The target was a bacterial SUI1 domain-containing protein, possibly just one domain of it. Its site lay near the C-terminus, across a helix, the strand that follows it and part of a neighbouring helix. The binder was an antibody Fv. All structures and binding effects described here were inferred by computation, not observed in experiments.

Target sequence: MRQESYKKQVPQGTQVYSTDPDPLPPPAAPDPGPPPKQQTARIWRDSKRRKGKTVTVIGGLQHDPATFEELLKTLKKSLGAGGTFKDGEIEIQGDHREAISAFFLKLGYKVKAVGG

Starting Fv: VH: QVQLVQSGAEVKKPGASVKVSCKASGYTFGFLDIHWVRQAPGQGLEWMGTIGMIYGDTNYAQKFQGRVSMTRDTSTSTVYMELSSLRYEDTAVYYCARDMLSKSDSDDLYLVGGLEYWGQGTLVTVSS VL: QSVLTQPASVSGSPGQSITISCTGTSSNIGSRNRVSWYQQHPGKAPKLMIYEVSRRPSGVSSRFSGSKSGNTASLTISGLQAEDEADYYCFSFINLTTGVFGGGTKLTVL

Co-folded model of the target and the binder:
Amino acid sequence: MRQESYKKQVPQGTQVYSTDPDPLPPPAAPDPGPPPKQQTARIWRDSKRRKGKTVTVIGGLQHDPATFEELLKTLKKSLGAGGTFKDGEIEIQGDHREAISAFFLKLGYKVKAVGG
Amino acid sequence: QVQLVQSGAEVKKPGASVKVSCKASGYTFGFLDIHWVRQAPGQGLEWMGTIGMIYGDTNYAQKFQGRVSMTRDTSTSTVYMELSSLRYEDTAVYYCARDMLSKSDSDDLYLVGGLEYWGQGTLVTVSS
Amino acid sequence: QSVLTQPASVSGSPGQSITISCTGTSSNIGSRNRVSWYQQHPGKAPKLMIYEVSRRPSGVSSRFSGSKSGNTASLTISGLQAEDEADYYCFSFINLTTGVFGGGTKLTVL
């Protein structure tokens, strides 16, 4: 289905998230998983896993560990919040569902709210 | 509650610059775009540009390219719009407004570009 | 460059329905889902009434509805009330990052 919603091109150095056509990537690069537009980030709030403290959880992504580390680093810096990657999910301290959803949307991911 | 609170009215001479601030509260700052819109007395709304929150990237209406600069300070949750080389026709109320996130019936999320929250406006008067 | 054309004024009597048009091109209205409508009372900031062509934000009366046919978006206000007297603006993105407002329509309630 073609998405008609606003989509903003987000600069991130020279390559990864541009909507402009680029030369084909070099062969033999490690496969970081599907590109963002082929993935859906599932995002929810959880109060049970951190002694009742609220966290925002991001799941449903398929990336290599280096890519998850970069996403986690960027989110922690941008939000000024603690976070970790555990069991295939990124956890960020606090309720940041709106901000994190916007972040992944701007990187080109599909995003689905879980649990309202 | 989401709020955008702007700096107070300014009086400037032609050729000067003005810097209007817009302080955000009630949400996690730094992820949803801020737009600037102005309105000259008795006239309609005029879109000036956006500042993207994650990387600070800007997009300006062609009319203002070269005279407008939009910046942000994430530590104070504040965005700024600076307009230089002011002319009499720059007399207007200047508004900041935040973009919105929408959810479909199937819980898919997307950016839709509606201006959901507005600042109170800042009157800038350019007079000799 | 695209221009969104609105009538300068429309009027109606209390209880009636009125429609305000916003006409553009296929590139800024016809093929776009990111059309929104704003109400502005004198001396006040604009208020979002309709987004994504036909959706209402929380707190906006169901008397306000939006639609699109071809290159024309429409705002319809049913059950017209005195407080609906205001200026109304359509807005659309003409590309991924550039927005444009229509010229505005003054609604008078007689």
């Amino acid at each position: 289905m073609r998405q008609e919603s606003y989509k903003k091109q987000v600069p991130q150095g020279t390559q990864v998230y541009s909507t402009d056509p680029d030369p084909l990537p070099p062969p033999a690069a490690p496969d970081p998983g599907p590109p963002p537009k082929q993935q859906t980030a599932r995002i929810w709030r959880d109060s049970k896993r951190r002694k009742g403290k609220t966290v925002t959880v991001i799941g449903g992504l398929q990336h290599d560990p280096a890519t998850f580390e970069e996403l986690l680093k960027t989110l922690k810096k941008s939000l000024g919040a603690g976070g970790t990657f555990k069991d295939g999910e990124i956890e960020i301290q606090g309720d940041h569902r709106e901000a994190i959803s916007a972040f992944f949307l701007k990187l080109g991911y599909k995003v689905k709210a879980v649990g309202g | 509650q989401v709020q955008l609170v702007q700096s107070g009215a300014e009086v400037k001479k032609p050729g000067a610059s003005v810097k209007v601030s817009c302080k955000a509260s009630g949400y996690t700052f730094g992820f949803l775009d801020i737009h600037w819109v102005r309105q000259a007395p008795g006239q309609g709304l005029e879109w000036m540009g956006t500042i993207g929150m994650i990387y600070g990237d800007t997009n300006y209406a062609q009319k203002f390219q070269g005279r407008v600069s939009m910046t942000r300070d994430t530590s104070t949750s504040t965005v700024y719009m600076e307009l230089s080389s002011l002319r009499y026709e720059d007399t207007a109320v200047y508004y900041c407004a935040r973009d919105m996130l929408s959810k479909s019936d199937s819980d898919d999320l997307y950016l839709v570009g509606g201006l959901e929250y507005w600042g109170q406006g800042t009157l800038v008067t350019v007079s000799s | 460059q695209s221009v969104l054309t609105q009538p300068a004024s429309v009027s109606g009597s209390p209880g009636q329905s009125i429609t305000i048009s916003c006409t553009g091109t296929s590139s800024n209205i016809g093929s776009r889902n990111r059309v929104s409508w704003y109400q502005q009372h004198p001396g006040k900031a604009p208020k979002l009434m309709i987004y994504e062509v036909s959706r209402r934000p929380s707190g906006v009366s169901s008397r306000f509805s939006g639609s699109k046919s071809g290159n024309t978006a429409s705002l319809t206000i049913s059950g017209l009330q005195a407080e609906d007297e205001a200026d109304y603006y359509c807005f659309s993105f003409i590309n991924l990052t550039t927005g444009v407002f229509g010229g505005g329509t003054k609604l008078t309630v007689l």

Numbering runs sequentially along each chain rather than following an antibody scheme. Binder residues are marked VH or VL, and unmarked residues belong to the target.

In the starting model, the VH loops covered the helix running from Glu98 to Leu107, while CDR-H3 also made backbone hydrogen bonds to Val111 and Ala113 in the strand. Each mutant was built on the best design so far, the incumbent, and compared with it.

The first mutant combined VH R98S, VH L111D and VL T97I, and gave a large predicted loss. VH Arg98 had formed a salt bridge with Glu98, VH Leu111 had rested against Leu105 and Lys106, and VL Thr97 had made no consistent contact. The mutant could not be placed reliably on the target. Losing the ion pair or putting a carboxylate beside Leu105 could each have been costly, but the three changes could not be separated.

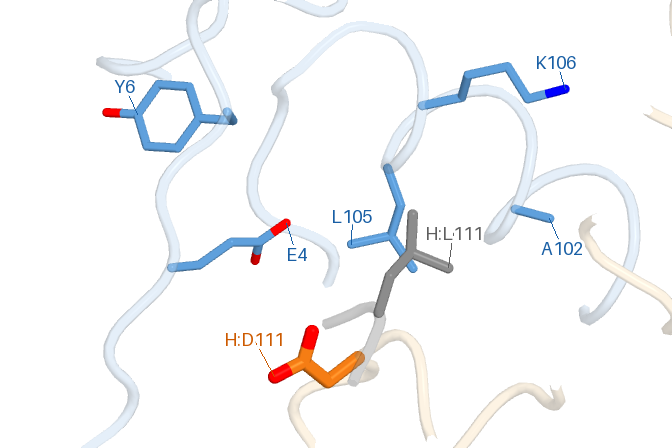
VH L111D near Ala102, Leu105 and Lys106, with the old side chain in gray, the new one in orange and target residues in blue. The close-ups each come from a single predicted structure, whose polar contacts are dashed; the discussion ignores those that don't recur across predictions.

VH V112I, in CDR-H3, was predicted to bind worse. Neither valine nor isoleucine held a steady contact with the target, yet the Fv shifted. The extra methylene may have disturbed the loop, though the contacts offered no explanation.

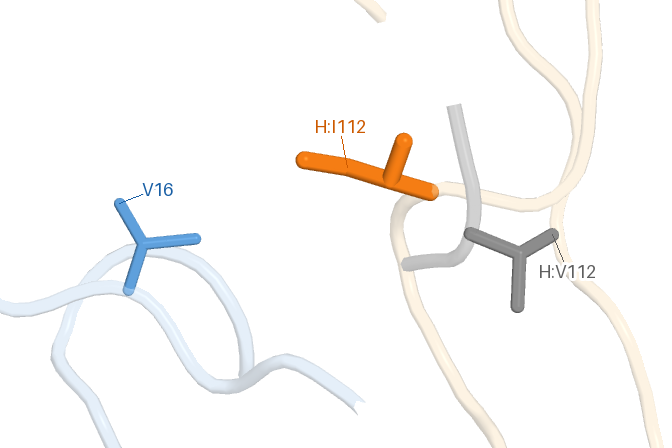
VH V112I with Val16, the old binder overlaid on the new pose.

With VH Y55L, in CDR-H2, the Fv was far less likely to bind, by the model. The tyrosine had only grazed Leu107, but with leucine there the model found no dependable binding arrangement. So light a contact did not account for so large an effect.

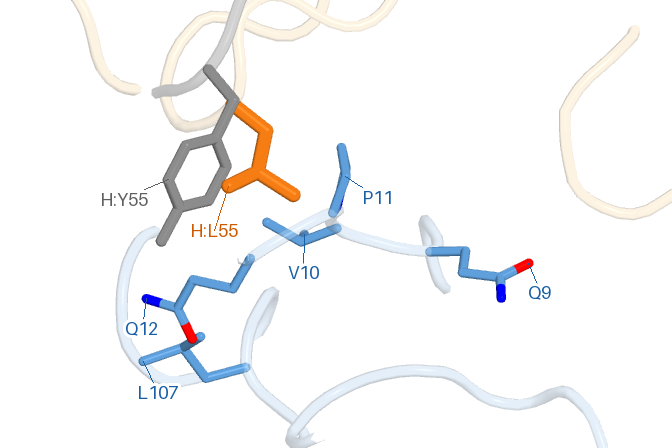
VH Y55L with Leu107 and the stretch from Gln9 to Gln12, the mutant overlaid on the earlier pose.

VH R98Y was predicted to be very harmful. Tyrosine has no positive charge to offer Glu98 in place of the arginine's, and the position of the Fv became uncertain. As a lone change, it suggested that this salt bridge helped to anchor the binder at the start of the helix.

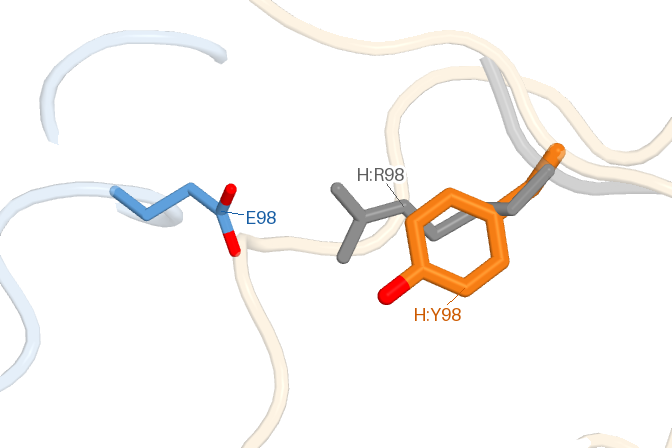
VH R98Y beside Glu98, the mutant overlaid on the earlier pose.

Changing VH Y27R, VH F31V and VL N33R together brought a large predicted loss. VH Tyr27 had brushed Glu98, and VL Asn33 had hydrogen-bonded to Glu4. VH Phe31 had spanned a mostly nonpolar patch between the two helices, made of Ser78, Leu79, Ala99 and Phe103. No trustworthy complex emerged for the mutant. Valine is probably too short to cover that patch, but either new arginine could also have contributed.

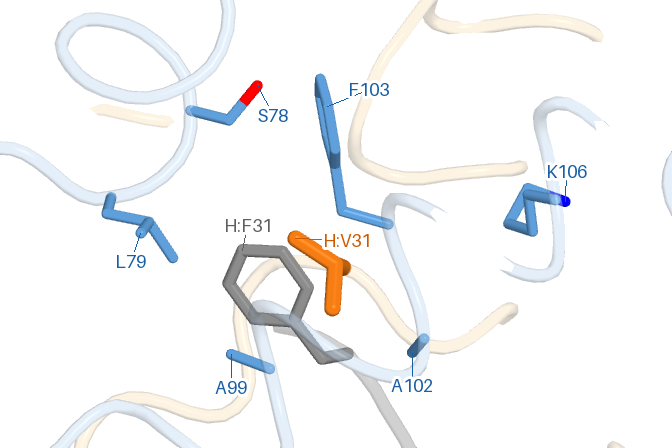
VH F31V among Ser78, Leu79, Ala99, Ala102, Phe103 and Lys106.

VH D107Q, in CDR-H3, was predicted to be harmless, though no improvement. The Fv moved somewhat, but glutamine lay against Ala113 and kept the same backbone-to-backbone hydrogen bond that aspartate had made. Such a bond does not use the side chain, which probably explains why the charge was dispensable. The starting design remained the incumbent.

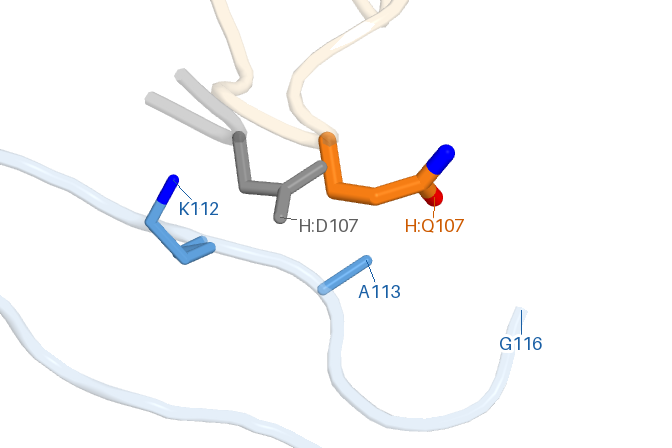
VH D107Q near Lys112, Ala113 and Gly116.

The VH D33H mutant, in CDR-H1, was predicted to bind far worse. The aspartate had formed a salt bridge with Lys106, and with histidine the model could not settle on a placement. Histidine is bulkier and carries no negative charge, so the lysine had presumably lost a partner that mattered.

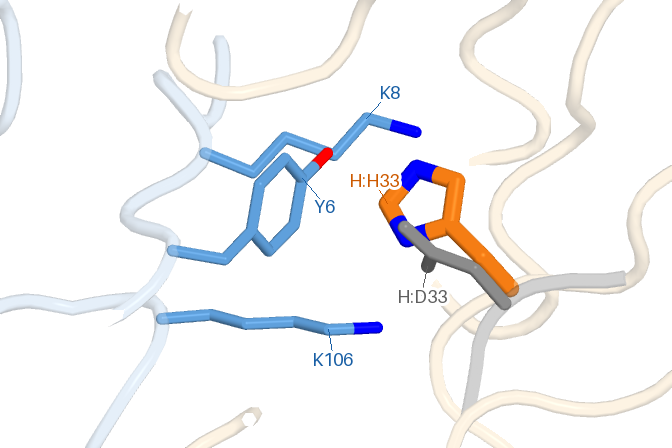
VH D33H with Tyr6, Lys8 and Lys106, the mutant overlaid on the earlier pose.

VH D99E, in CDR-H3, gave a predicted gain. The aspartate had made no lasting contact, whereas glutamate formed a salt bridge with Lys106 as the Fv adjusted its position. One more methylene apparently brought the same charge within reach, giving the lysine a second acidic partner alongside VH Asp33. This mutant became the incumbent.

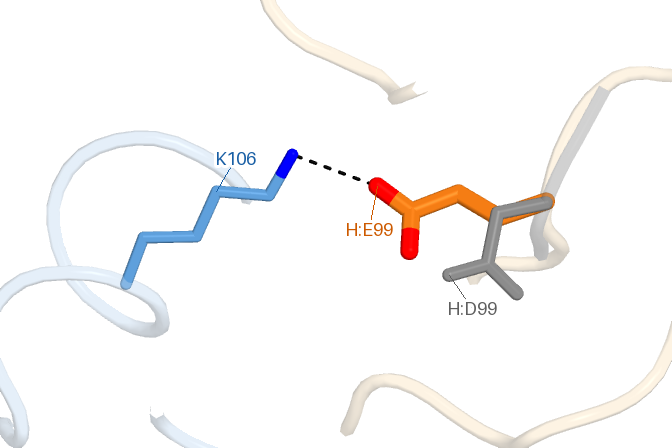
VH D99E beside Lys106, the old binder overlaid on the new pose.

The next mutant carried VH Y55L, VH L111S and VL I94L, and was more likely to bind, by the model. The Fv took up a different pose. VH Leu55 lightly touched Lys106 and Leu107, where the tyrosine in the incumbent had had no steady contact. VH Ser111 only skimmed Leu105, giving up the leucine's closer fit against Leu105 and Lys106, and VL position 94 made no regular contact with either side chain.

These local contacts hardly explained the result, which may have come from the new pose as a whole, and no single change could be credited. VH Y55L had been a large predicted loss on the starting design, so its effect seemed to depend on the residues around it. All three changes passed into the incumbent.

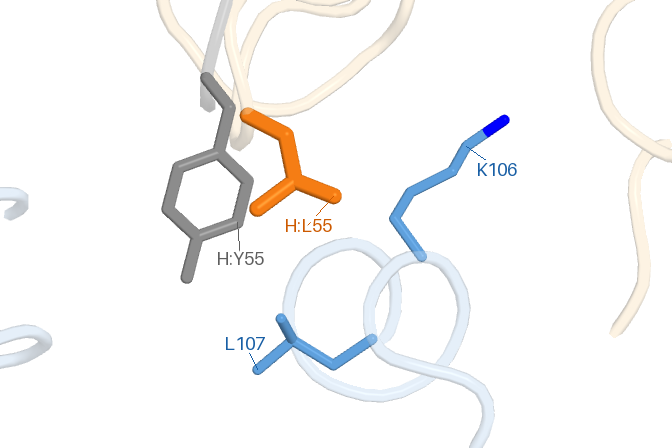
VH Y55L near Lys106 and Leu107, the old binder overlaid on the new pose.

VH V112I, tried again on this background, made no appreciable difference to predicted binding. Valine had just reached Lys106, while isoleucine sat against both Leu105 and Lys106. Elsewhere, VH Thr28 gained contact with Ala99, VH Leu55 with Leu107 and VH Asp108 with Ala113. However, VH Leu101 left Ser101 and Ala102, and VL Leu96 lost its backbone hydrogen bond to Lys106. The trades seemed to cancel, and the change was not kept.

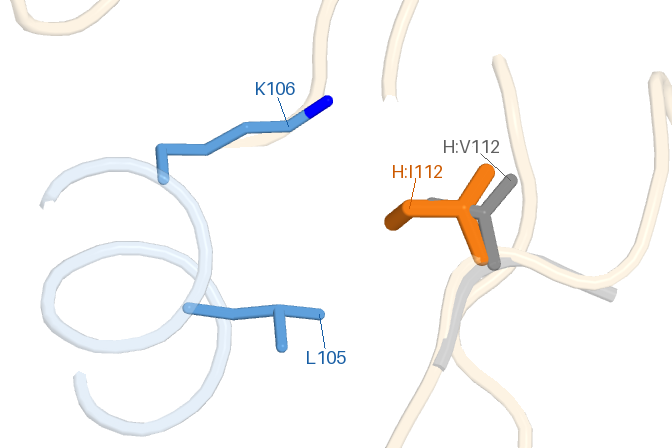
VH V112I beside Leu105 and Lys106.

For VH D33Q, the outcome was a large predicted loss. Aspartate had both lain against Lys106 and paired with its charge, but the neutral glutamine made only a glancing contact. VH Phe31 also lost Leu79, VH Leu32 lost Glu98 and VH Ile54 lost Phe103. New contacts from VH Phe31 to Ala102 and from VH Asp108 to Ala113 did not compensate. Together with the histidine result, this pointed to a need for an acid here, even with VH Glu99 present.

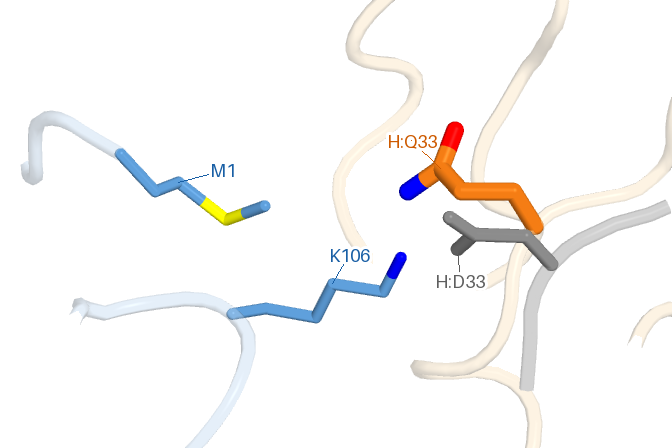
VH D33Q with Met1 and Lys106.

VH N59P, in CDR-H2, was predicted to be helpful. Neither residue had a steady contact with the target, and the only difference noted was that VH Asp33 nestled less closely against Lys106 while keeping its salt bridge. Proline restricts the backbone and may have steadied the region, but the contacts did not reveal a cause. The mutant took over as the incumbent.

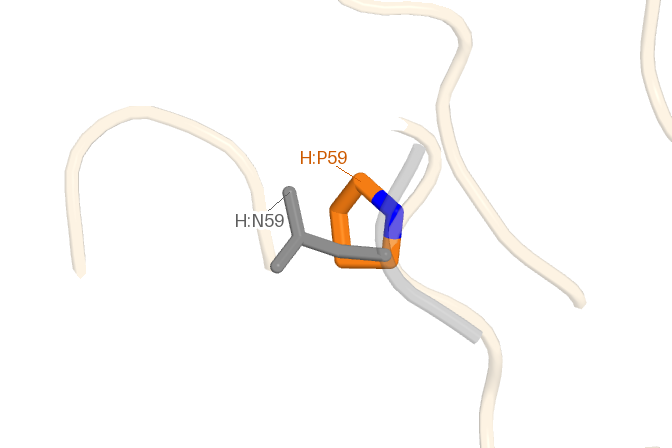
VH N59P, with no target residue close enough to be drawn.

A mutant with VH F31W, VH D33Q and VH D108L was predicted to bind much worse. Tryptophan kept the phenylalanine's partners and also reached Leu75. VH Leu108 preserved the aspartate's contact with Lys112 and its backbone hydrogen bond to Ala113. VH Gln33 lay against Lys106 but could not form the salt bridge. The Fv shifted, pulling VH Leu101 off Ser101 and Ala102, and VL Leu96 off Leu105. Since VH D33Q alone had been a large predicted loss, it was the likeliest cause, and the worth of the other two changes stayed unknown.

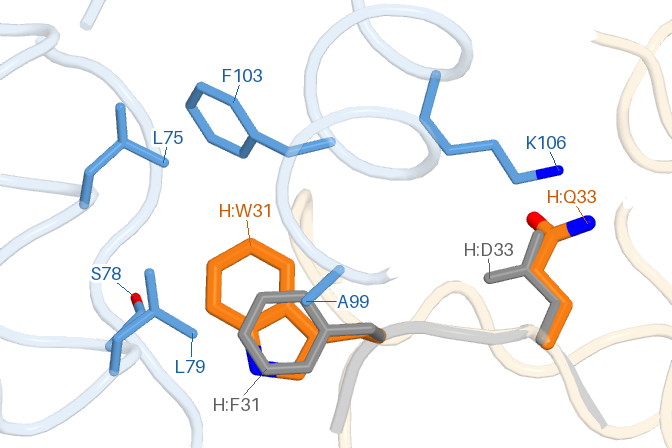
VH F31W and VH D33Q with Leu75, Ser78, Leu79, Ala99, Phe103 and Lys106, the old binder overlaid on the new pose.

The combination of VH I54K, VH L109Y and VH S111R was predicted to be harmful. VH Ile54 had fitted against Phe103, Lys106 and Leu107, whereas lysine merely brushed Leu107. VH Tyr109 added Lys110 to the leucine's contact with Lys112, and VH Arg111 touched Leu105 as faintly as serine had. In the shifted pose, VH Met53 met Phe103 and Lys106 and VH Thr28 met Ala99, but VH Leu101 and VL Leu96 again lost their nonpolar contacts with the helix. Giving up a hydrophobic fit and adding positive charges near a lysine-rich surface were both plausible causes, though neither was tested alone.

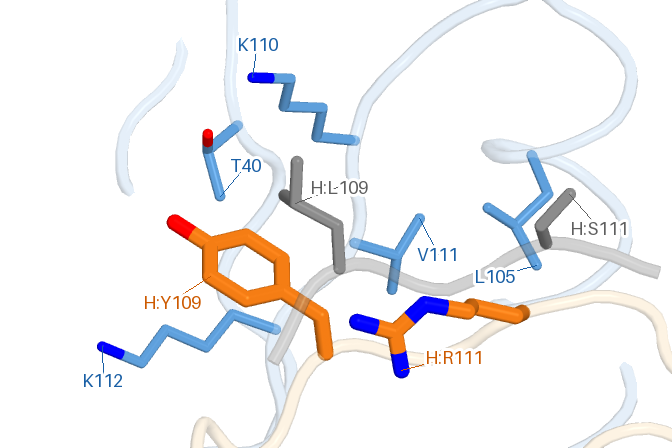
VH L109Y and VH S111R with Thr40, Leu105, Lys110, Val111 and Lys112, the old binder overlaid on the new pose.

The best design overall was the incumbent carrying VH Y55L, VH N59P, VH D99E, VH L111S and VL I94L. It was predicted to bind far better than the starting Fv, and its interface was modelled with confidence.

Final Fv: VH: QVQLVQSGAEVKKPGASVKVSCKASGYTFGFLDIHWVRQAPGQGLEWMGTIGMILGDTPYAQKFQGRVSMTRDTSTSTVYMELSSLRYEDTAVYYCAREMLSKSDSDDLYSVGGLEYWGQGTLVTVSS VL: QSVLTQPASVSGSPGQSITISCTGTSSNIGSRNRVSWYQQHPGKAPKLMIYEVSRRPSGVSSRFSGSKSGNTASLTISGLQAEDEADYYCFSFLNLTTGVFGGGTKLTVL

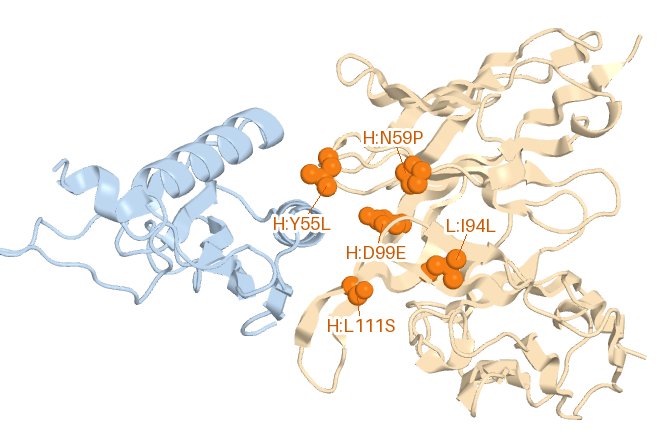
The whole final complex, with the target in pale blue, the binder in pale orange and side chains that differ from the start as orange spheres.

Above all, the predictions favored matching the charges on the target's helix: VH Asp33 and VH Glu99 for Lys106, and VH Arg98 for Glu98. Around these, the best model used nonpolar side chains. Aromatic VH Phe31 covered the patch between the helices, VH Ile54 met Phe103 and Leu107, VH Leu32 and VH Leu101 shared Ala102, and VL Leu96 covered Leu105 while its backbone bonded to Lys106.

Along the strand, the predictions favored backbone pairing, which had moved along CDR-H3 from VH positions 107 and 109 at the start to VH Asp108 with Ala113 and VH Tyr110 with Val111. Such bonds appeared tolerant of side-chain changes. The clearest things to avoid were removing the acid at VH position 33 or the arginine at VH position 98. On weaker evidence from combined changes, the predictions also disfavored shrinking VH Phe31 or replacing VH Ile54 with lysine.